Nanobody design against a Mycolicibacterium gilvum DUF732 protein

The target was a DUF732 domain-containing protein from Mycolicibacterium gilvum, or possibly one domain of it, and the binder was a 120-residue nanobody. All structures and outcomes here were computed, and none was measured in an experiment.

Target sequence: MITKGGITWPSDKTPEVVATGHAVCQDWDNGASFEQEVADLTSVTSWSDYQAGYFIGAATGAFCPEYEWKVS

Starting nanobody: EVQLVESGGGLVQAGGSLRLSCAASGFALSIATTTWYRQAPGKEREWVAAIFDKGETIYADSVKGRFTISRDNSKNTVYLQMNSLKPEDTAVYYCNVLDFLRGLRRDEYWGQGTQVTVSS

The two are predicted to dock like this:
């Protein structure tokens, strides 16, 4: 099990979680709003809005910091 | 129809090297995440290395510094170069692909696996 910022996932899912972070950045490239990203992420995970927002911020800072201004 | 075909497995002495290939048809690996997994008999499947759509890579601690994942987009193929092989690397190696769709949904595909056996 791996935990980061209150988000926990099985260690065998680490590549999928990282890939999801890159997909968040791709959604920024496509013009998504922060609210759209939260809604999309909570629709495909069991995460709360808070956990989704945290993940989006972490992924943006790690993979596409040029979009940090979009994270509210 | 998406197909993934692994190749390059075999028997090798400890300390030796092998290069595995995962060739895809039906879509482009350049837009997907490709992960090599392995599974030894009686053990849970574990990820080894991944390469993402923009080319960033990650490695499991057990293989870091010994294995290198790479992608050749012109051949639509991902490779796993395995150096300094140890008996504990013995497993069936599987290619896994995640293709992210709109709304963060994704399709997942698996290859058939290729056996790697490292003798001491």

Residues are numbered sequentially along each chain, not by an antibody scheme. The site was mostly helical, running from target Ser11 and Asp12 in a loop, along the helix bearing Pro15, Glu16, Ala19, His22 and Ala23, to a second helical stretch around Asp40. The nanobody's framework Trp47 lay at the loop end, CDR1 and CDR2 covered the first helix, and CDR3 reached across both. Each trial changed the parent, meaning the best design so far.

Trial 1 combined F52Y and D53E in CDR2 with L98M in CDR3, and ranked worse. Tyr52 added a hydrogen bond to the backbone of target Pro15, while Glu53 only grazed target Gln26 and Met98 still lay against target Glu16. Elsewhere, binder Phe100 and Leu104 lost some packing, and binder Glu108 approached the like-charged Glu16, which may have outweighed the new bond.

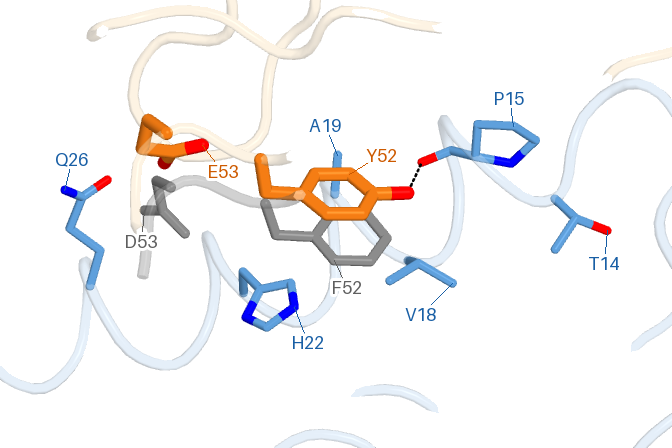
F52Y and D53E near target Pro15, His22 and Gln26, with old side chains gray, new ones orange and target residues blue. The close-ups each come from a single predicted structure, whose polar contacts are dashed; some don't hold up in repeat predictions, and the text doesn't count them.

Trial 2 paired F52Y with L104F in CDR3 and gave a better predicted binder. Tyr52 again bonded to the Pro15 backbone while resting on target Val18, Ala19 and His22. Phe104 kept the leucine's contacts with target Ala23, Val24, Asp40 and Leu41 and reached Thr20 and Glu37 too, suggesting that a broad ring filled the space between the helices more fully. Binder Asp53 gained a hydrogen bond to Gln26. Neither change was tested alone, and both were carried into the new parent.

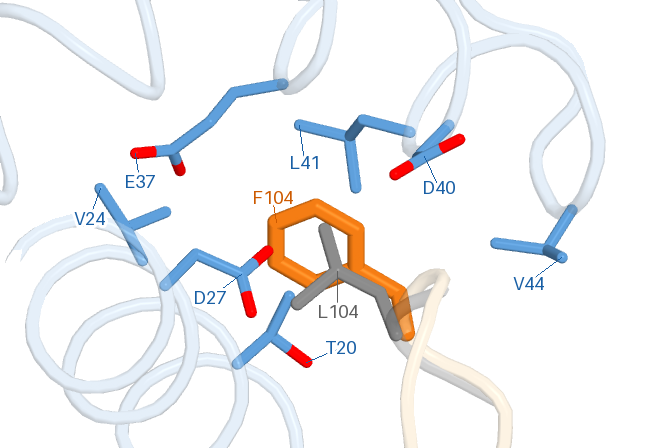
L104F among target Thr20, Val24, Glu37, Asp40 and Leu41.

Trial 3, L98R and R105M in CDR3, ranked far worse. Arg98 added a salt bridge to the leucine's packing on target Glu16, and position 105 had no lasting contact before or after. Other salt bridges appeared, but binder Phe100 lost target Thr20 and Ala23, and Phe104 lost Thr20. Charge pairing apparently could not replace close aromatic packing.

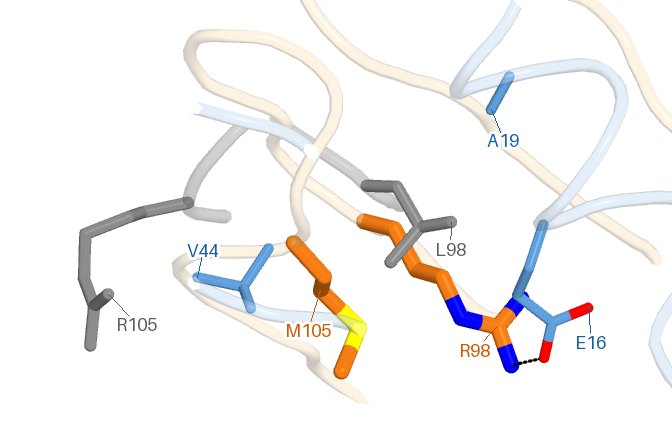
L98R and R105M with target Glu16, Ala19 and Val44.

Trial 4 made Y52M and K54T in CDR2 and F100Y in CDR3, a set expected to hurt binding. Met52 gave up the backbone bond and held only target Val18, and Thr54, like the lysine, hardly met the target. Tyr100 kept its packing and added a hydrogen bond to target Thr20, but binder Trp47 lost Ser11 and Asp12, and Asp53 lost its bond to Gln26.

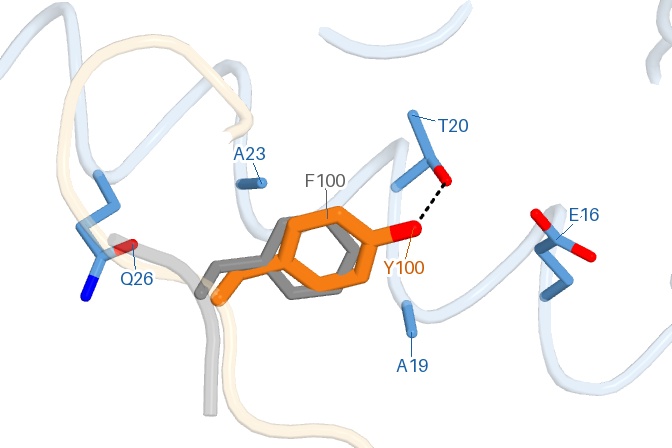
F100Y beside target Ala19, Thr20 and Ala23.

In trial 5, E56Q in CDR2 with F100L and R106H in CDR3 made a much poorer predicted binder. Gln56 preserved the glutamate's contacts, including its hydrogen bond to target His22. Leu100 kept only Ala19, losing Thr20 and Ala23, and His106 lost the arginine's salt bridge to Glu16 with nothing in return. The cost therefore probably arose in CDR3.

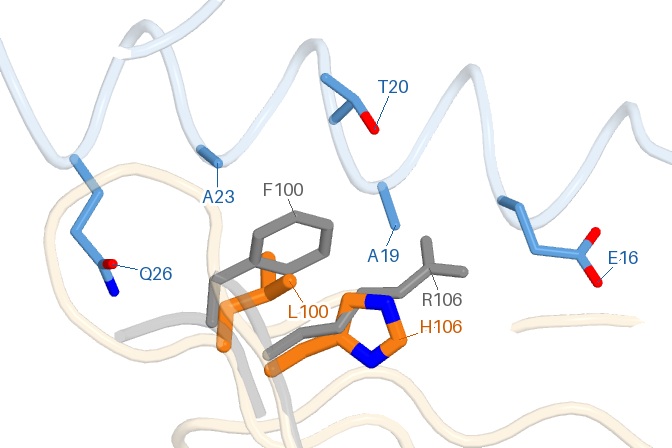
F100L and R106H with target Glu16, Ala19, Thr20 and Ala23.

Trial 6 brought together T35V in CDR1, K54H in CDR2 and F104I in CDR3, and ranked far worse. No binding arrangement could be predicted reliably, so contacts cannot explain the result. In the parent, Thr35 had rested on target Pro15, Lys54 had been peripheral and Phe104 had spanned both helices.

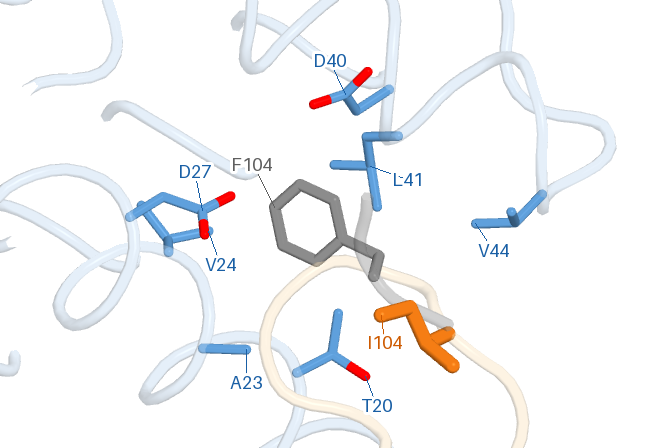
F104I, with the variant laid onto the parent's pose, near target Ala23, Val24, Asp40 and Leu41.

Trial 7 used Y52M and F100Y without the change at 54, and ranked worse. Met52 now retained the tyrosine's packing but could not supply its bond to target Pro15. Tyr100 kept its packing and bonded to Thr20 and, through its backbone, to Gln26. The missing ring and hydroxyl at 52 were the likelier cause.

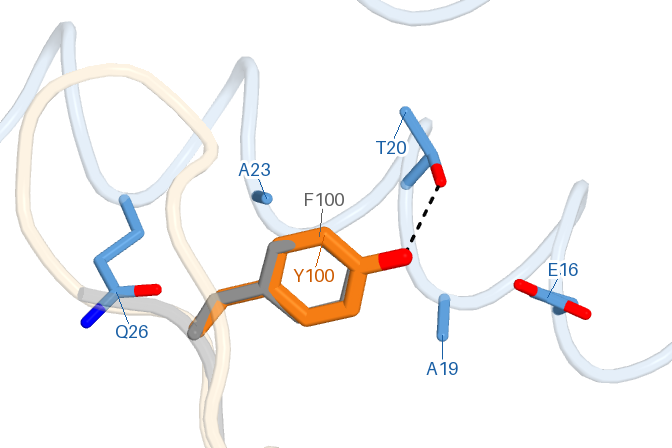
F100Y with target Thr20, Ala23 and Gln26.

Trial 8, T33A in CDR1 with K54T, was expected to hurt binding greatly. Ala33 only brushed target Ala19, where threonine had packed, while Thr54 settled against His22. Binder Arg106 traded its Glu16 salt bridge for a hydrogen bond to Thr20, and both CDR3 phenylalanines lost some packing. Thr33 may have helped seat the helix.

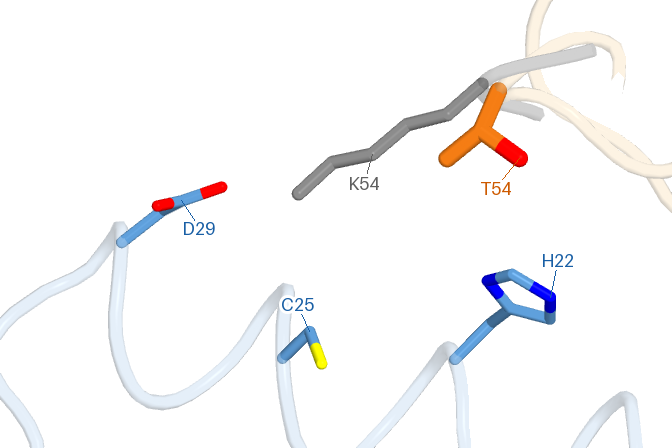
K54T near target His22, Cys25 and Asp29.

Trial 9 joined Y52V to R106H and produced a poorer predicted binder. The short valine reached only target His22, losing Val18, Ala19 and the Pro15 bond, and His106 again failed to replace the arginine's hold on Glu16. A new contact between binder Ile58 and Val18 apparently did not compensate.

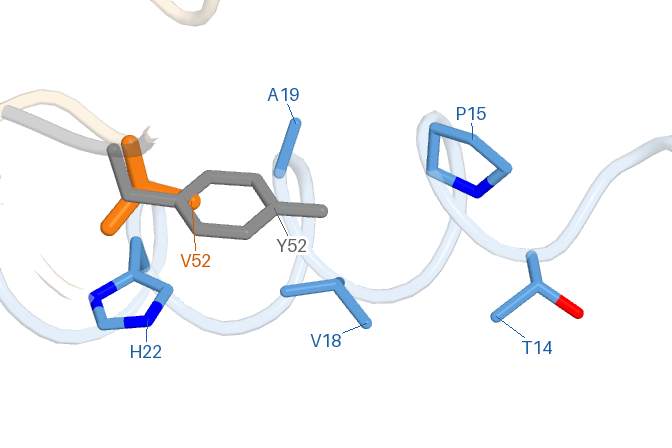
Y52V beside target Pro15, Val18, Ala19 and His22.

Trial 10 introduced F100A, F104Y and R106N, all in CDR3, and ranked far worse. All three positions lost steady contact with the target, and binder Leu98 left Glu16. Binder Lys54 formed a salt bridge with target Asp29, and Arg102 with Asp27 and Asp40, but these again seemed a poor substitute for packing.

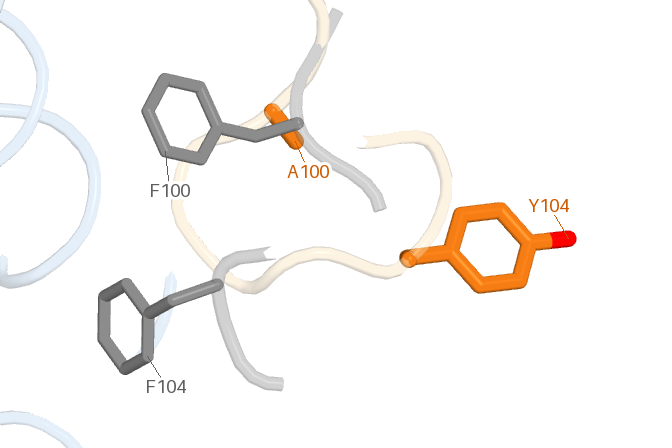
F104Y and F100A, with the parent laid onto the new pose and no target residue close enough to draw.

Trial 11, Y52V and E56I in CDR2 with F100T, gave a much poorer predicted binder. The complex was too uncertain to read contacts from. The changes had removed two rings from the first helix and the side chain that bonded to target His22, any of which might have mattered.

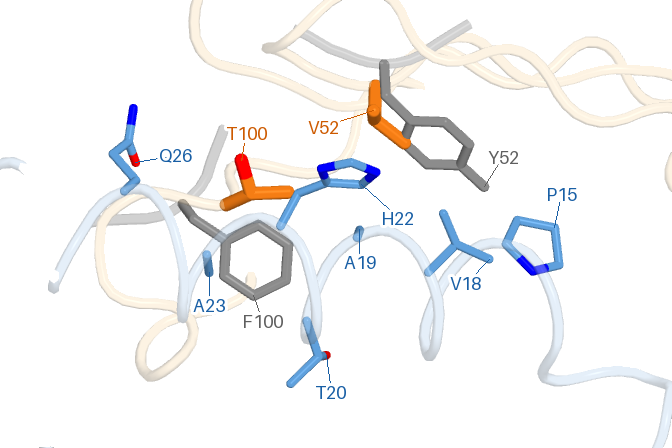
Y52V and F100T with target Pro15, Ala19, His22 and Ala23.

With E56R, F104L and R105K, trial 12 ranked far worse. The nanobody docked differently, with Arg56 leaving target His22 for salt bridges to Asp29 and Glu66. Leu104 merely skimmed Ser43 and Val44, and Lys105 made no lasting contact. Leucine had packed well at 104 in the starting design, so the charge reversal at 56 was the more plausible cause of the shift.

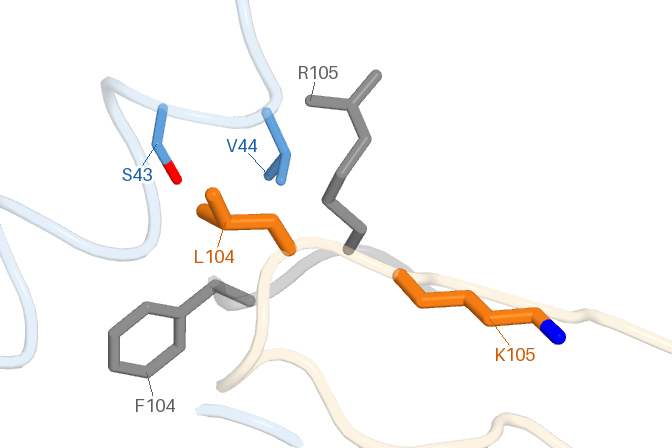
F104L and R105K, with the parent laid onto the new pose, near target Ser43 and Val44.

Trial 13 combined Y52P with G103K and R105K in CDR3, and was expected to hurt binding badly. Pro52 lost target Ala19 and the Pro15 bond, and binder Glu56 lost its bond to His22, perhaps because proline disturbed CDR2. Lys103 made a salt bridge with target Asp40, which the glycine had only grazed, but neighboring Phe104 lost Glu37. Lys105 stayed out of steady contact.

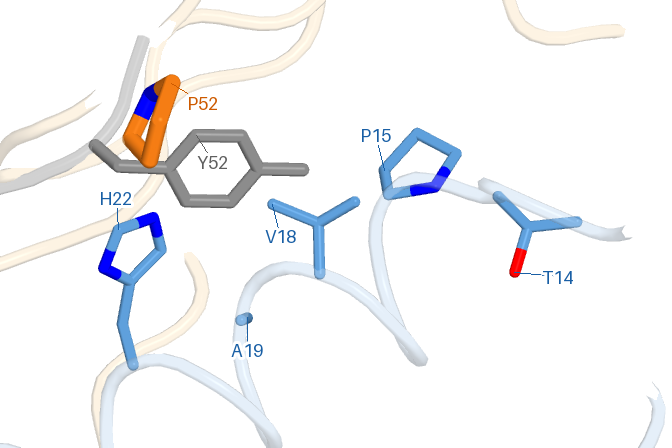
Y52P with target Pro15, Val18, Ala19 and His22.

Trial 14, T35M with G103Y, ranked far worse. It yielded no dependable model of the complex, leaving the cause open. Both changes added bulk, one against target Pro15 and the other near Asp40 and Val44, where glycine may have allowed CDR3 to turn.

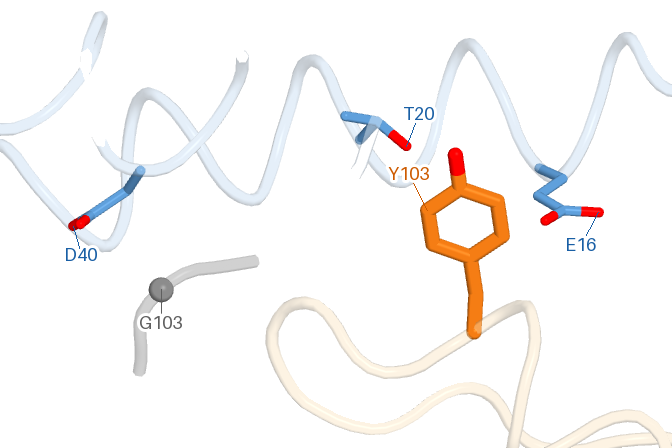
G103Y, with the variant laid onto the parent's pose, near target Glu16, Thr20 and Asp40.

Trial 15 made E56Q, F100Y and R106Y, and ranked better. Gln56 stayed against target His22 without the hydrogen bond. Tyr100 moved along the helix from Ala19 and Thr20 to cover Ala23, Gln26 and Asp27, bonding to Asp27. Tyr106 gave up the Glu16 salt bridge and took the vacated place, resting on Ala19 and bonding to the backbone of Ala19 and Thr20. Binder framework Tyr37 now bonded to Glu16, and Arg105 met target Val44. The two new tyrosines seemed to work together, although no variant separated their effects. All three changes entered the new parent.

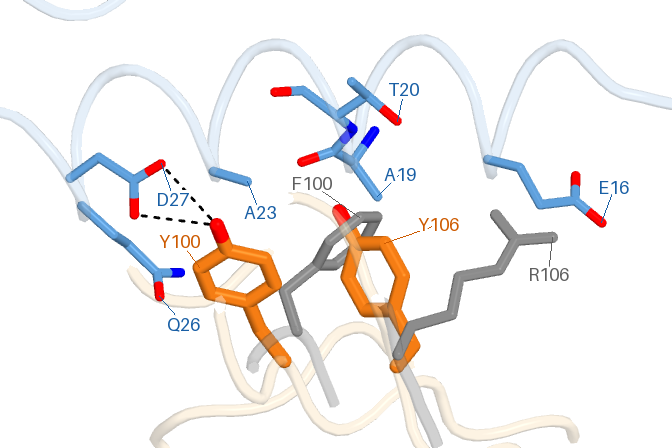
F100Y and R106Y along target Ala19, Thr20, Ala23, Gln26 and Asp27.

Trial 16, Q56H with F104R, was a far poorer predicted binder. His56 kept target His22 and added Phe63. Arg104 formed salt bridges with Asp27 and Glu37 but abandoned Thr20, Ala23 and Val24, while binder Tyr106 lost its Ala19 packing and Thr20 bond. Despite its acidic rim, this patch appeared to prefer a nonpolar side chain.

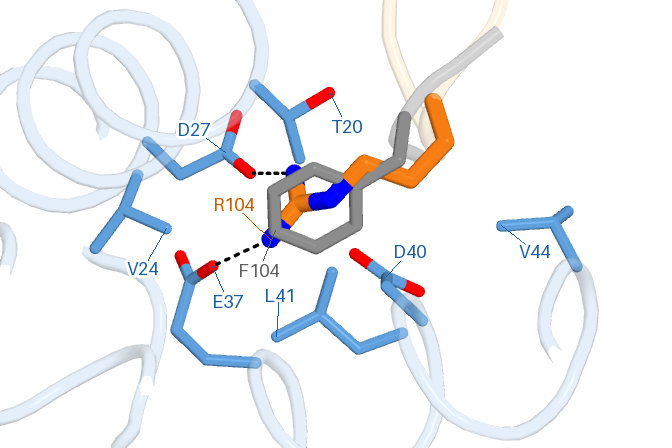
F104R among target Val24, Asp27, Glu37 and Asp40.

Trial 17 paired I58V in CDR2 with F104Y and ranked worse. The shorter Val58 no longer held target Pro15, whereas Tyr104 kept all the phenylalanine's packing and added a hydrogen bond to Glu37. The lost proline contact was the visible cost, though partly burying a hydroxyl may also have contributed.

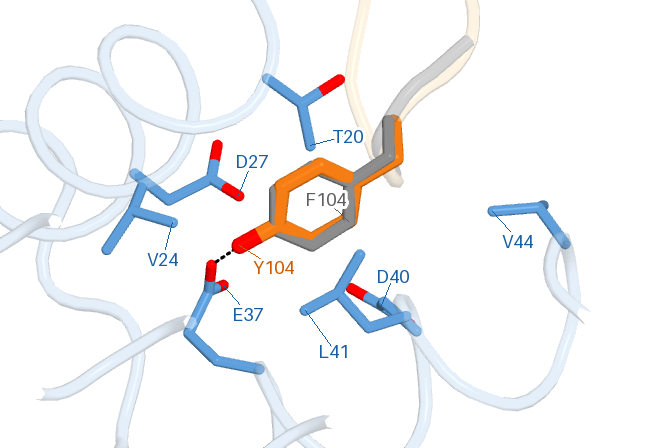
F104Y beside target Val24, Glu37, Asp40 and Leu41.

Trial 18 combined D53T, F104D and Y106F, and was expected to hurt binding severely. The nanobody could not be placed with confidence, so any explanation is tentative. The changes removed the aspartate that had bonded to target Gln26 and the hydroxyl at 106, and put a negative charge where Phe104 had lain beside Glu37 and Asp40.

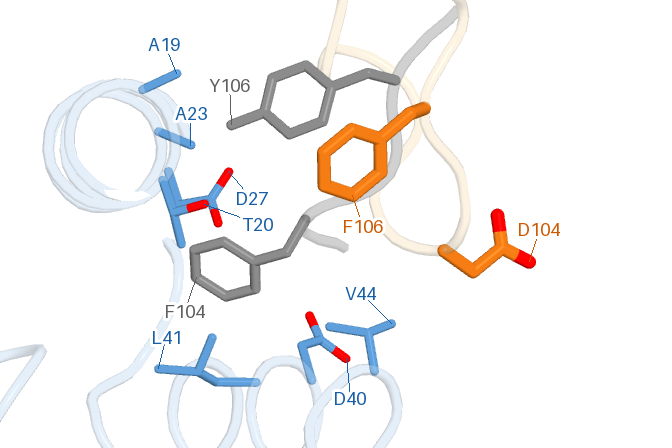
F104D and Y106F, with the variant laid onto the parent's pose, near target Ala19, Thr20, Asp27 and Asp40.

The best design overall came from trial 15 and carried F52Y, E56Q, F100Y, L104F and R106Y. It ranked better than the start and had a confidently predicted interface, although binder Glu108 sat near the like-charged target Glu16.

Final nanobody: EVQLVESGGGLVQAGGSLRLSCAASGFALSIATTTWYRQAPGKEREWVAAIYDKGQTIYADSVKGRFTISRDNSKNTVYLQMNSLKPEDTAVYYCNVLDYLRGFRYDEYWGQGTQVTVSS

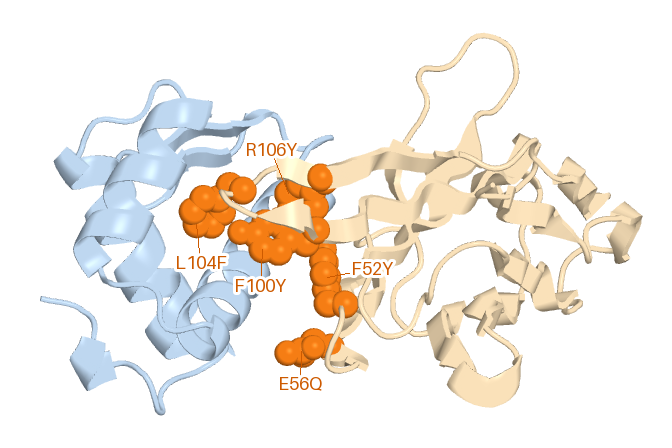
The whole final complex, with the target pale blue, the binder pale orange and side chains that differ from the start as orange spheres.

For this target, the predictions favor aromatic side chains laid along the first helix. On the binder, that means tyrosine at 52 to cover target Val18, Ala19 and His22 and bond to the Pro15 backbone, tyrosines at 100 and 106 to share the stretch from Ala19 to Asp27, and phenylalanine at 104 to fill the space between the helices. They favor keeping binder Thr35, Trp47 and Ile58 around Pro15, Thr33 on Ala19, Tyr37 and Leu98 at Glu16, Asp53 at Gln26 and a polar residue such as glutamine at 56 against His22. They disfavor losing the rings at 52 and 100, placing a charge at 104, enlarging Gly103, and trading packing for salt bridges to the target's many acidic residues. Because every trial combined changes, each single-position preference remains an inference.